Scientist: Which surface of the target does the binder cover? The target is a DUF4242 domain-containing protein from Sphingobacteriaceae: MENFPELNDSQVVLLRADVNTGHILDEEFNLAINEHQKVFTLFDAAEAALLFAKEILSKNPKVECVIYKKGRTMLYHITPENVHL

The starting binder is an antibody Fv, numbered sequentially along each chain: VH: EVQLQESGPSLVKPSQTLSLTCSVTGDSIFFSRWSWIRKFPGNKLEYMGYIGVGGTTKYHPSLKSRISITRDTSKNQHYLQLSSVTTEDTATYYCANTLGDYWGEGTLVTVSA VL: DIVLTQSPATLSVTPGDSVSLSCRASQSVEKYLHWYQQKSHESPRLLIKYASERESGIPSRFSGSGSGTDFTLSINSVETEDFGMYFCQQFSTSHTTFGGGTKLEIK

Structure prediction before any mutation:
Amino acid sequence: MENFPELNDSQVVLLRADVNTGHILDEEFNLAINEHQKVFTLFDAAEAALLFAKEILSKNPKVECVIYKKGRTMLYHITPENVHL
Amino acid sequence: EVQLQESGPSLVKPSQTLSLTCSVTGDSIFFSRWSWIRKFPGNKLEYMGYIGVGGTTKYHPSLKSRISITRDTSKNQHYLQLSSVTTEDTATYYCANTLGDYWGEGTLVTVSA
Amino acid sequence: DIVLTQSPATLSVTPGDSVSLSCRASQSVEKYLHWYQQKSHESPRLLIKYASERESGIPSRFSGSGSGTDFTLSINSVETEDFGMYFCQQFSTSHTTFGGGTKLEIK
Repeated sequence: MENFPELNDSQVVLLRADVNTGHILDEEFNLAINEHQKVFTLFDAAEAALLFAKEILSKNPKVECVIYKKGRTMLYHITPENVHL
Repeated sequence: EVQLQESGPSLVKPSQTLSLTCSVTGDSIFFSRWSWIRKFPGNKLEYMGYIGVGGTTKYHPSLKSRISITRDTSKNQHYLQLSSVTTEDTATYYCANTLGDYWGEGTLVTVSA
Repeated sequence: DIVLTQSPATLSVTPGDSVSLSCRASQSVEKYLHWYQQKSHESPRLLIKYASERESGIPSRFSGSGSGTDFTLSINSVETEDFGMYFCQQFSTSHTTFGGGTKLEIK
């Protein structure tokens, strides 16, 4: 699994996990078991990441997403239970 | 390098609550699923439960009424509480990431009167 | 619960022997299975992840195979440092379980 990227003040990253197992998934929704697999998706703004997460869950109801800002602070946790809110 | 370290009391009396802390240091693993595992005398491993990236917890069914796993992401710490302990809870307790490539050193906890 | 049955419980060998350790799951776990080594007074060490992928730093004499319900850890030409306990772990559901272990000991 890759390292957490360096972010500026407006950037955020999105991370994917399988809600049934809790395992981290890469950008192709495969189990992340190697350091070369890309697990963080970078966005220039939190709003874009949030919309992207909601689209992911609309097509992949077994996935959850977490969105982090600079300093590794969680902004959003998007789950099948809260994606419509 | 990622390092995990368990801390807490090594001796707990029956009926009390066992409380342990897992401290995580290093650059690469703030976002894994965090697990607690214990090893009984006789080399049996039991997966106790985990706390996931969003704070969702899952526990072993036999422990569900007695276990709590929590975290403080600002401190990079995960916590285990196991209430109403008996001598059968005597074990070495480990914290680990869920993929299982990083384990703490383990801490022996003895439950004795 | 998914029960993992490891066999044999104890395997006594001479250094240089090649061995296979078995892990059988009570229902399919696909390839969601890890193998660990645990020596006395040490934490478990991940050897094989995802049934067949060797963890970084693990010697090439270790290999894993299988999927579904039947899994094998193979050690080609056992070395003295390999003696200890070996566990399989399934992680196909949120309720992860371990096998009972195989003790690899010197004959």

Colleague: It covers a patch of strands and the neighbouring loops. VH meets the target's Val66, Tyr68, Arg72 and His77 on the strands, along with Phe4 and Phe40. VH and VL share the target loops carrying Thr21, Gly22, His23, Leu31 and Ile33. All structures and binding changes here are computed and would need testing in the laboratory.

Scientist: What does VH R33K do?

Colleague: It is predicted to strengthen binding and becomes the baseline. Like arginine, lysine hydrogen-bonds to the target's Thr21 backbone and rests against Gly22. VH Tyr50 now also meets Gly22, so the benefit may be indirect.

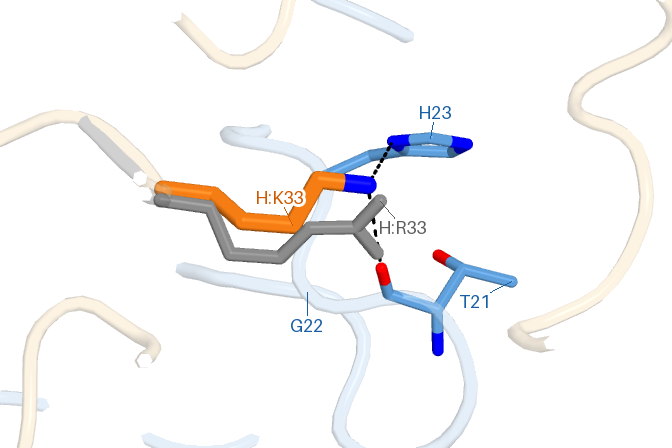
VH R33K beside target Thr21, Gly22 and His23, with the old side chain gray, the new one orange and target residues blue. Each close-up shows one of several predicted models, with close polar atoms joined by dashes; the text goes by what most predictions agree on, which may be fewer bonds.

Scientist: And VH F30A with VH T98D?

Colleague: Computed binding goes up sharply, and both replacements join the baseline. Ala30 trades the ring's packing against target Tyr68 and Arg72 for a backbone hydrogen bond to Tyr68. Where Thr98 only grazes target His23, Asp98 lies against it and hydrogen-bonds to it and the Ile24 backbone. VH Tyr50 also gains a bond to the target's Gly22 backbone. A carboxylate plausibly suits this loop's donors, but either replacement could drive the gain.

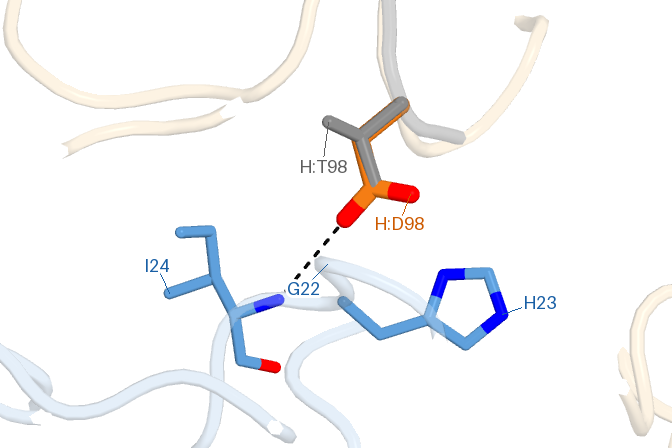
VH T98D with target Gly22, His23 and Ile24.

Scientist: How about VH V53I with VH D98E?

Colleague: This candidate is predicted to bind more weakly, so the baseline stays. Ile53 adds target Ala17 and Ile24 to valine's contacts with Leu15 and Val66. The longer Glu98 keeps the bond to the Ile24 backbone but loses the one to His23, and VL Lys49 loses a bond to target Asn34. Those losses may outweigh the extra packing.

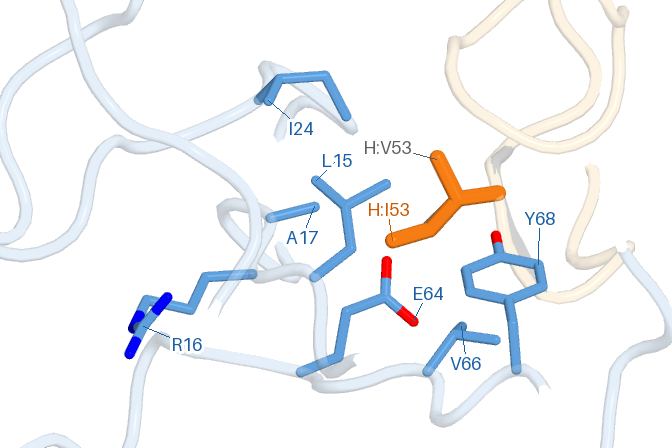
VH V53I among target Leu15, Ala17, Ile24 and Val66.

Scientist: What happens with VH Y50N and VH V53T?

Colleague: They are predicted to weaken binding greatly and are dropped. Tyr50 covers target Thr21 and Gly22 and bonds to the Gly22 backbone, whereas the shorter asparagine makes no lasting contact. Thr53 keeps target Leu15 but loses Val66, and its hydroxyl probably suits that nonpolar patch poorly. Both could contribute.

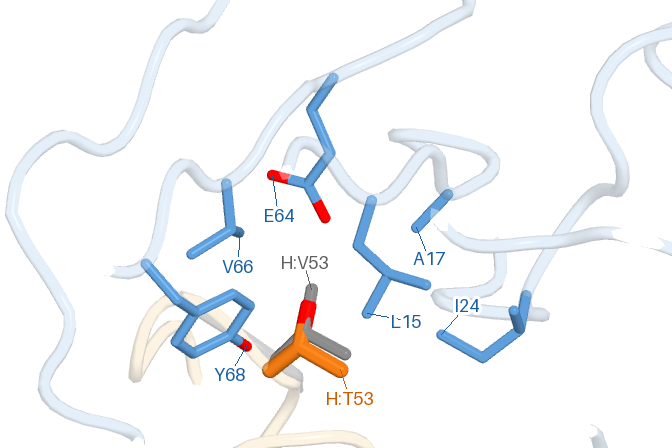
VH V53T near target Leu15, Ile24 and Val66.

Scientist: And VH F31L with VH D98S?

Colleague: Together they are predicted to be neutral, leaving the baseline unchanged. Leu31 retains target Phe4, Tyr68 and Arg72 but loses Phe40. Ser98 gives up aspartate's hydrogen bonds and only brushes target His23. The contacts don't explain why this costs so little; either leucine compensates or Asp98 is dispensable.

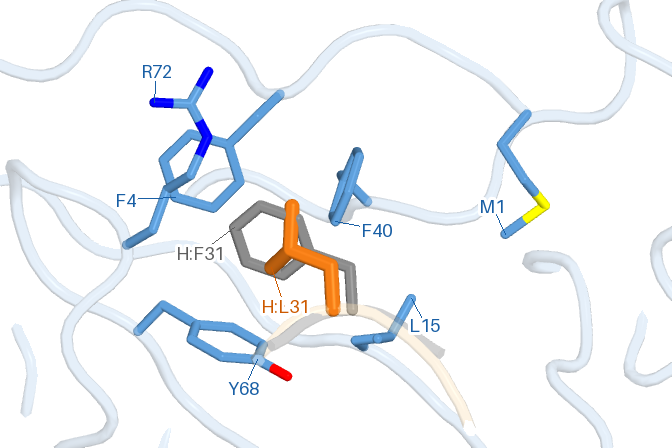
VH F31L with target Phe4, Phe40, Tyr68 and Arg72.

Scientist: What about VH L99W with VL S94N?

Colleague: Computed binding goes down, and neither is kept. Leu99 touches target Ile33; tryptophan also reaches His23, Leu31 and Ala32, bonding to the Ala32 backbone. Asn94 settles against target Asn20, which serine only skims. However, VL Phe91 loses its backbone bond to target His23, perhaps because the bulky indole disturbs the fit.

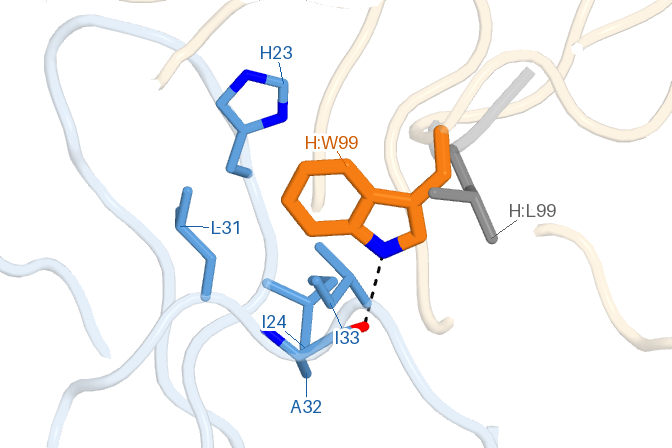
VH L99W beside target His23, Leu31, Ala32 and Ile33.

Scientist: How does VH G54N fare?

Colleague: It is predicted to be strongly deleterious, so glycine stays. In this baseline Gly54 lightly touches target Val66, Met74 and His77. Asparagine bonds to Glu64 and His77, but VH Val53 loses target Val66, and VH Tyr50 loses its bond to target Gly22. A side chain here may displace the binder's loop.

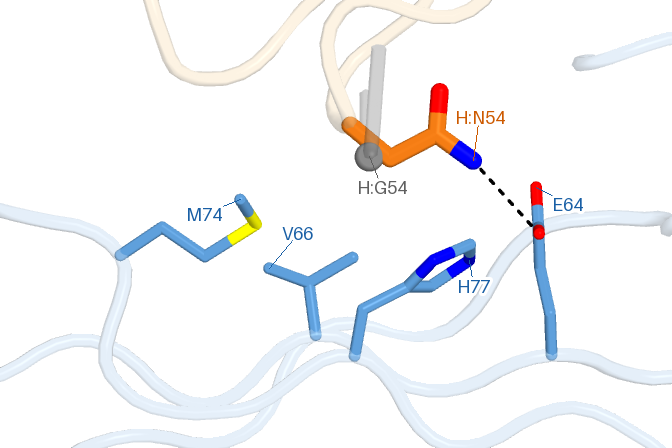
VH G54N with target Glu64, Val66, Met74 and His77.

Scientist: And VH F31S with VL F91T?

Colleague: The pair is predicted to diminish binding and is set aside. Ser31 touches target Tyr68 and bonds to Arg72 but leaves Phe4 and Phe40. Thr91 keeps the backbone bond to target His23 without the ring's packing against His23 and Leu31. Bonds to target Ile24 and Asn34 also disappear. New contacts, including a salt bridge from VH Asp27 to target Arg72, apparently cannot compensate.

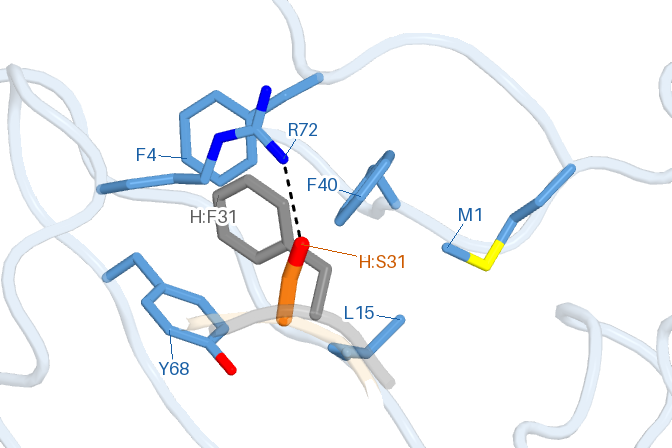
VH F31S near target Phe4, Phe40, Tyr68 and Arg72.

Scientist: What does VH A30I change?

Colleague: Computed binding stays about level, and alanine remains. Isoleucine keeps the backbone bond to target Tyr68 and adds packing against Tyr68 and Arg72, which suggests that side-chain contact here adds little.

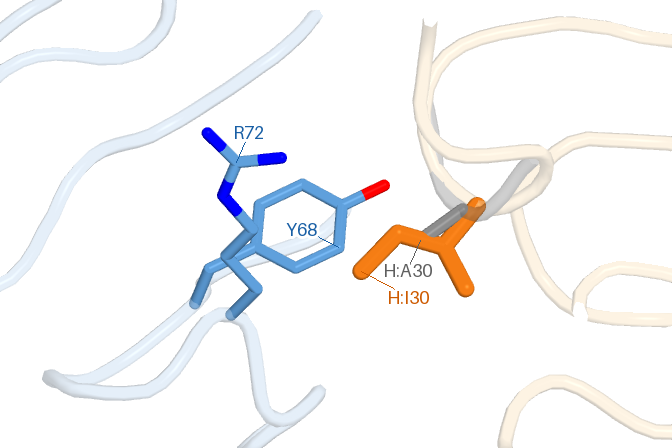
VH A30I beside target Tyr68 and Arg72.

Scientist: What about VH F31L with VH S32N?

Colleague: This candidate is predicted to bind more tightly and becomes the baseline. Here Leu31 preserves the ring's contacts with target Phe4, Phe40, Tyr68 and Arg72. Asn32 rests against target Ile24, which serine scarcely reaches. VH Val53 also gains Ile24, and VH Ser28 meets Arg72. A closer fit around Ile24 may help, though neither replacement is tested alone.

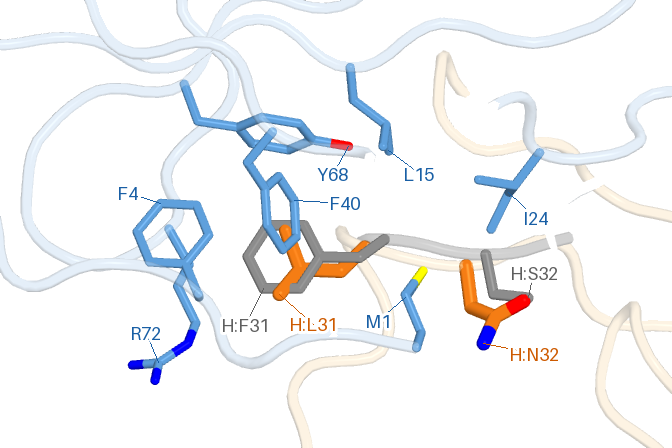
VH F31L and VH S32N with target Phe4, Ile24, Phe40, Tyr68 and Arg72.

Scientist: And VH L31G with VH V53F?

Colleague: They are predicted to weaken binding, so the baseline holds. Glycine surrenders leucine's packing in the target's aromatic cluster. Phe53 extends beyond valine's patch to target Arg16, Ala17, Glu64 and Cys65, while VH Gly26 and Asp27 engage the target's N-terminus. VH Lys58 loses its bond to the target's Asn20 backbone. The binder may be shifting into a broader but poorer fit.

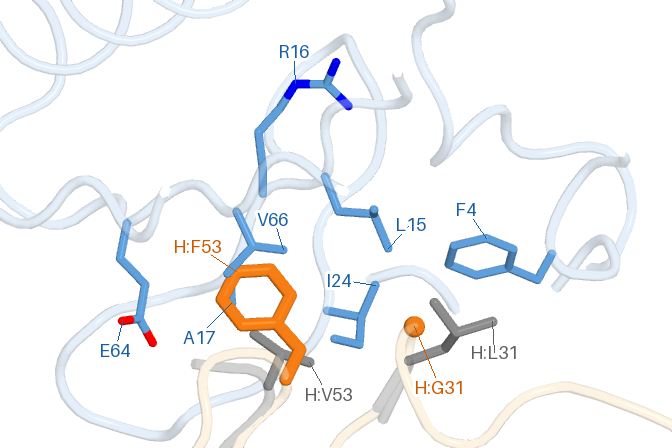
VH V53F and VH L31G among target Phe4, Leu15, Ile24 and Val66.

Scientist: How does VH G54A fare?

Colleague: Computed binding goes down, and glycine is retained. Alanine touches target His77 but lacks the backbone bond that glycine makes to it in this baseline. VH Ser28 also leaves target Arg72. Together with G54N, this suggests the position needs glycine's small size or backbone freedom.

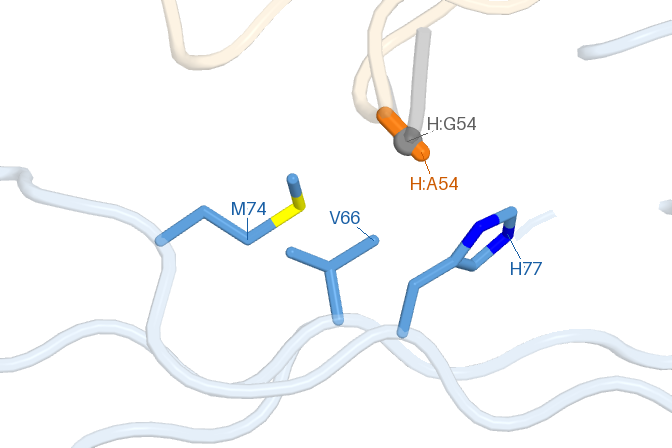
VH G54A near target Val66, Met74 and His77.

Scientist: What about VL K49W, in the framework?

Colleague: It is predicted to diminish binding greatly and is discarded. Lysine lies along target Ile33, bonding to its backbone and to Asn34. Tryptophan keeps only the packing. VL Glu53 loses its Asn34 bond too, and contacts from VH Ser28 and Lys58 are lost. A rigid indole probably cannot replace lysine's flexible chain and hydrogen-donating tip.

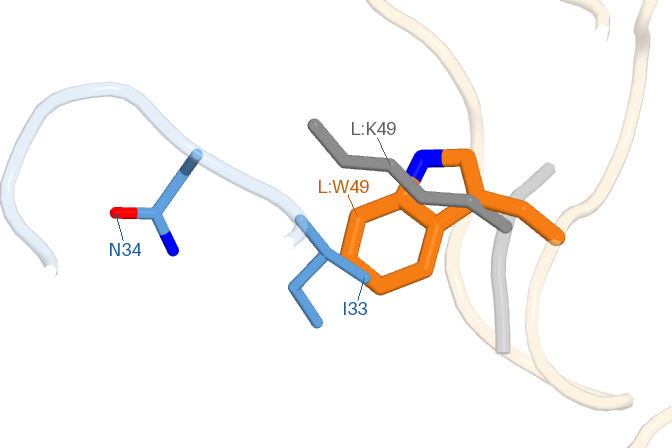
VL K49W beside target Ile33 and Asn34.

Scientist: And VH K33R with VH D98N?

Colleague: The combination is predicted to be deleterious and is not adopted. In this baseline Lys33 hydrogen-bonds to target His23, which arginine merely touches. Asn98 still bonds to His23 but loses its packing there and the bond to the Ile24 backbone. The decline agrees with the earlier preference for lysine, so asparagine's share is uncertain.

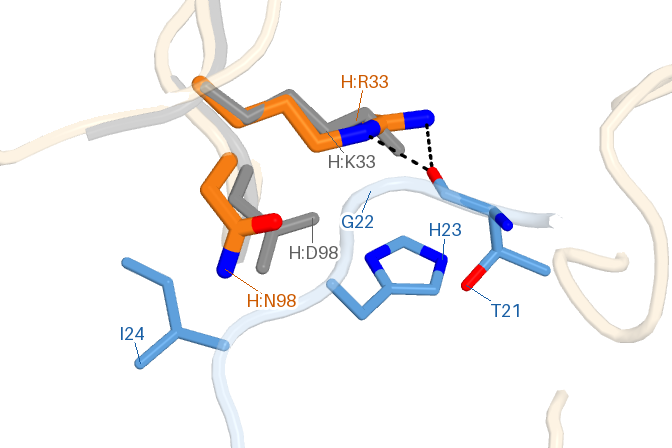
VH K33R and VH D98N with target Thr21, Gly22, His23 and Ile24.

Scientist: What do VH A30T and VL S94A do?

Colleague: They are predicted to be neutral, and the baseline stands. Thr30 keeps the backbone bond to target Tyr68 and adds a bond to the Arg72 backbone without evident benefit. Ala94, like serine, hardly reaches target Asn20 and Thr21.

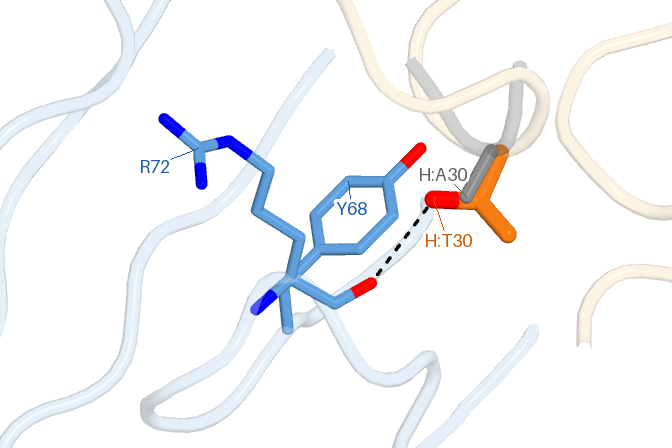
VH A30T beside target Tyr68 and Arg72.

Scientist: Which design comes out best overall?

Colleague: The one carrying VH F30A, F31L, S32N, R33K and T98D, with VL unchanged. It is predicted to bind far more tightly than the start, with a confidently modelled interface: VH: EVQLQESGPSLVKPSQTLSLTCSVTGDSIALNKWSWIRKFPGNKLEYMGYIGVGGTTKYHPSLKSRISITRDTSKNQHYLQLSSVTTEDTATYYCANDLGDYWGEGTLVTVSA VL: DIVLTQSPATLSVTPGDSVSLSCRASQSVEKYLHWYQQKSHESPRLLIKYASERESGIPSRFSGSGSGTDFTLSINSVETEDFGMYFCQQFSTSHTTFGGGTKLEIK

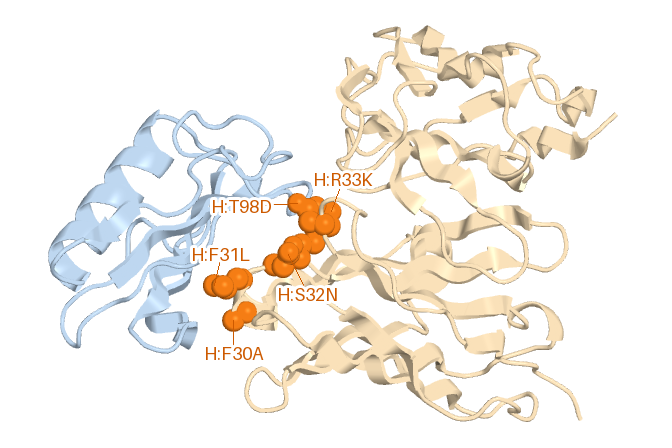
The whole final complex, with the target pale blue, the binder pale orange and side chains that differ from the start as orange spheres.

Scientist: So what does this target want from a binder?

Colleague: Around the strands, the predictions favor leucine or phenylalanine at VH 31 against the target's aromatic cluster, compact nonpolar valine at VH 53, and glycine at VH 54. VH 30 bonds through its backbone and tolerates alanine, isoleucine or threonine.

Along the target loop from Thr21 to Ile24, they favor VH Lys33 for hydrogen bonding. With support only from paired replacements, they also favor VH Asn32 and aromatic rings at VH 50 and VL 91. VH Asp98 fits there too, though serine is tolerated alongside F31L. Target Ile33 and Asn34 are best served by VL Lys49, with VH Leu99 nearby.

The predictions argue against any side chain tried at VH 54 and against tryptophan at VL 49. Less certainly, they discourage shrinking VH 31 to serine or glycine and enlarging VH 53 or 99, where added contacts come with lost hydrogen bonds elsewhere.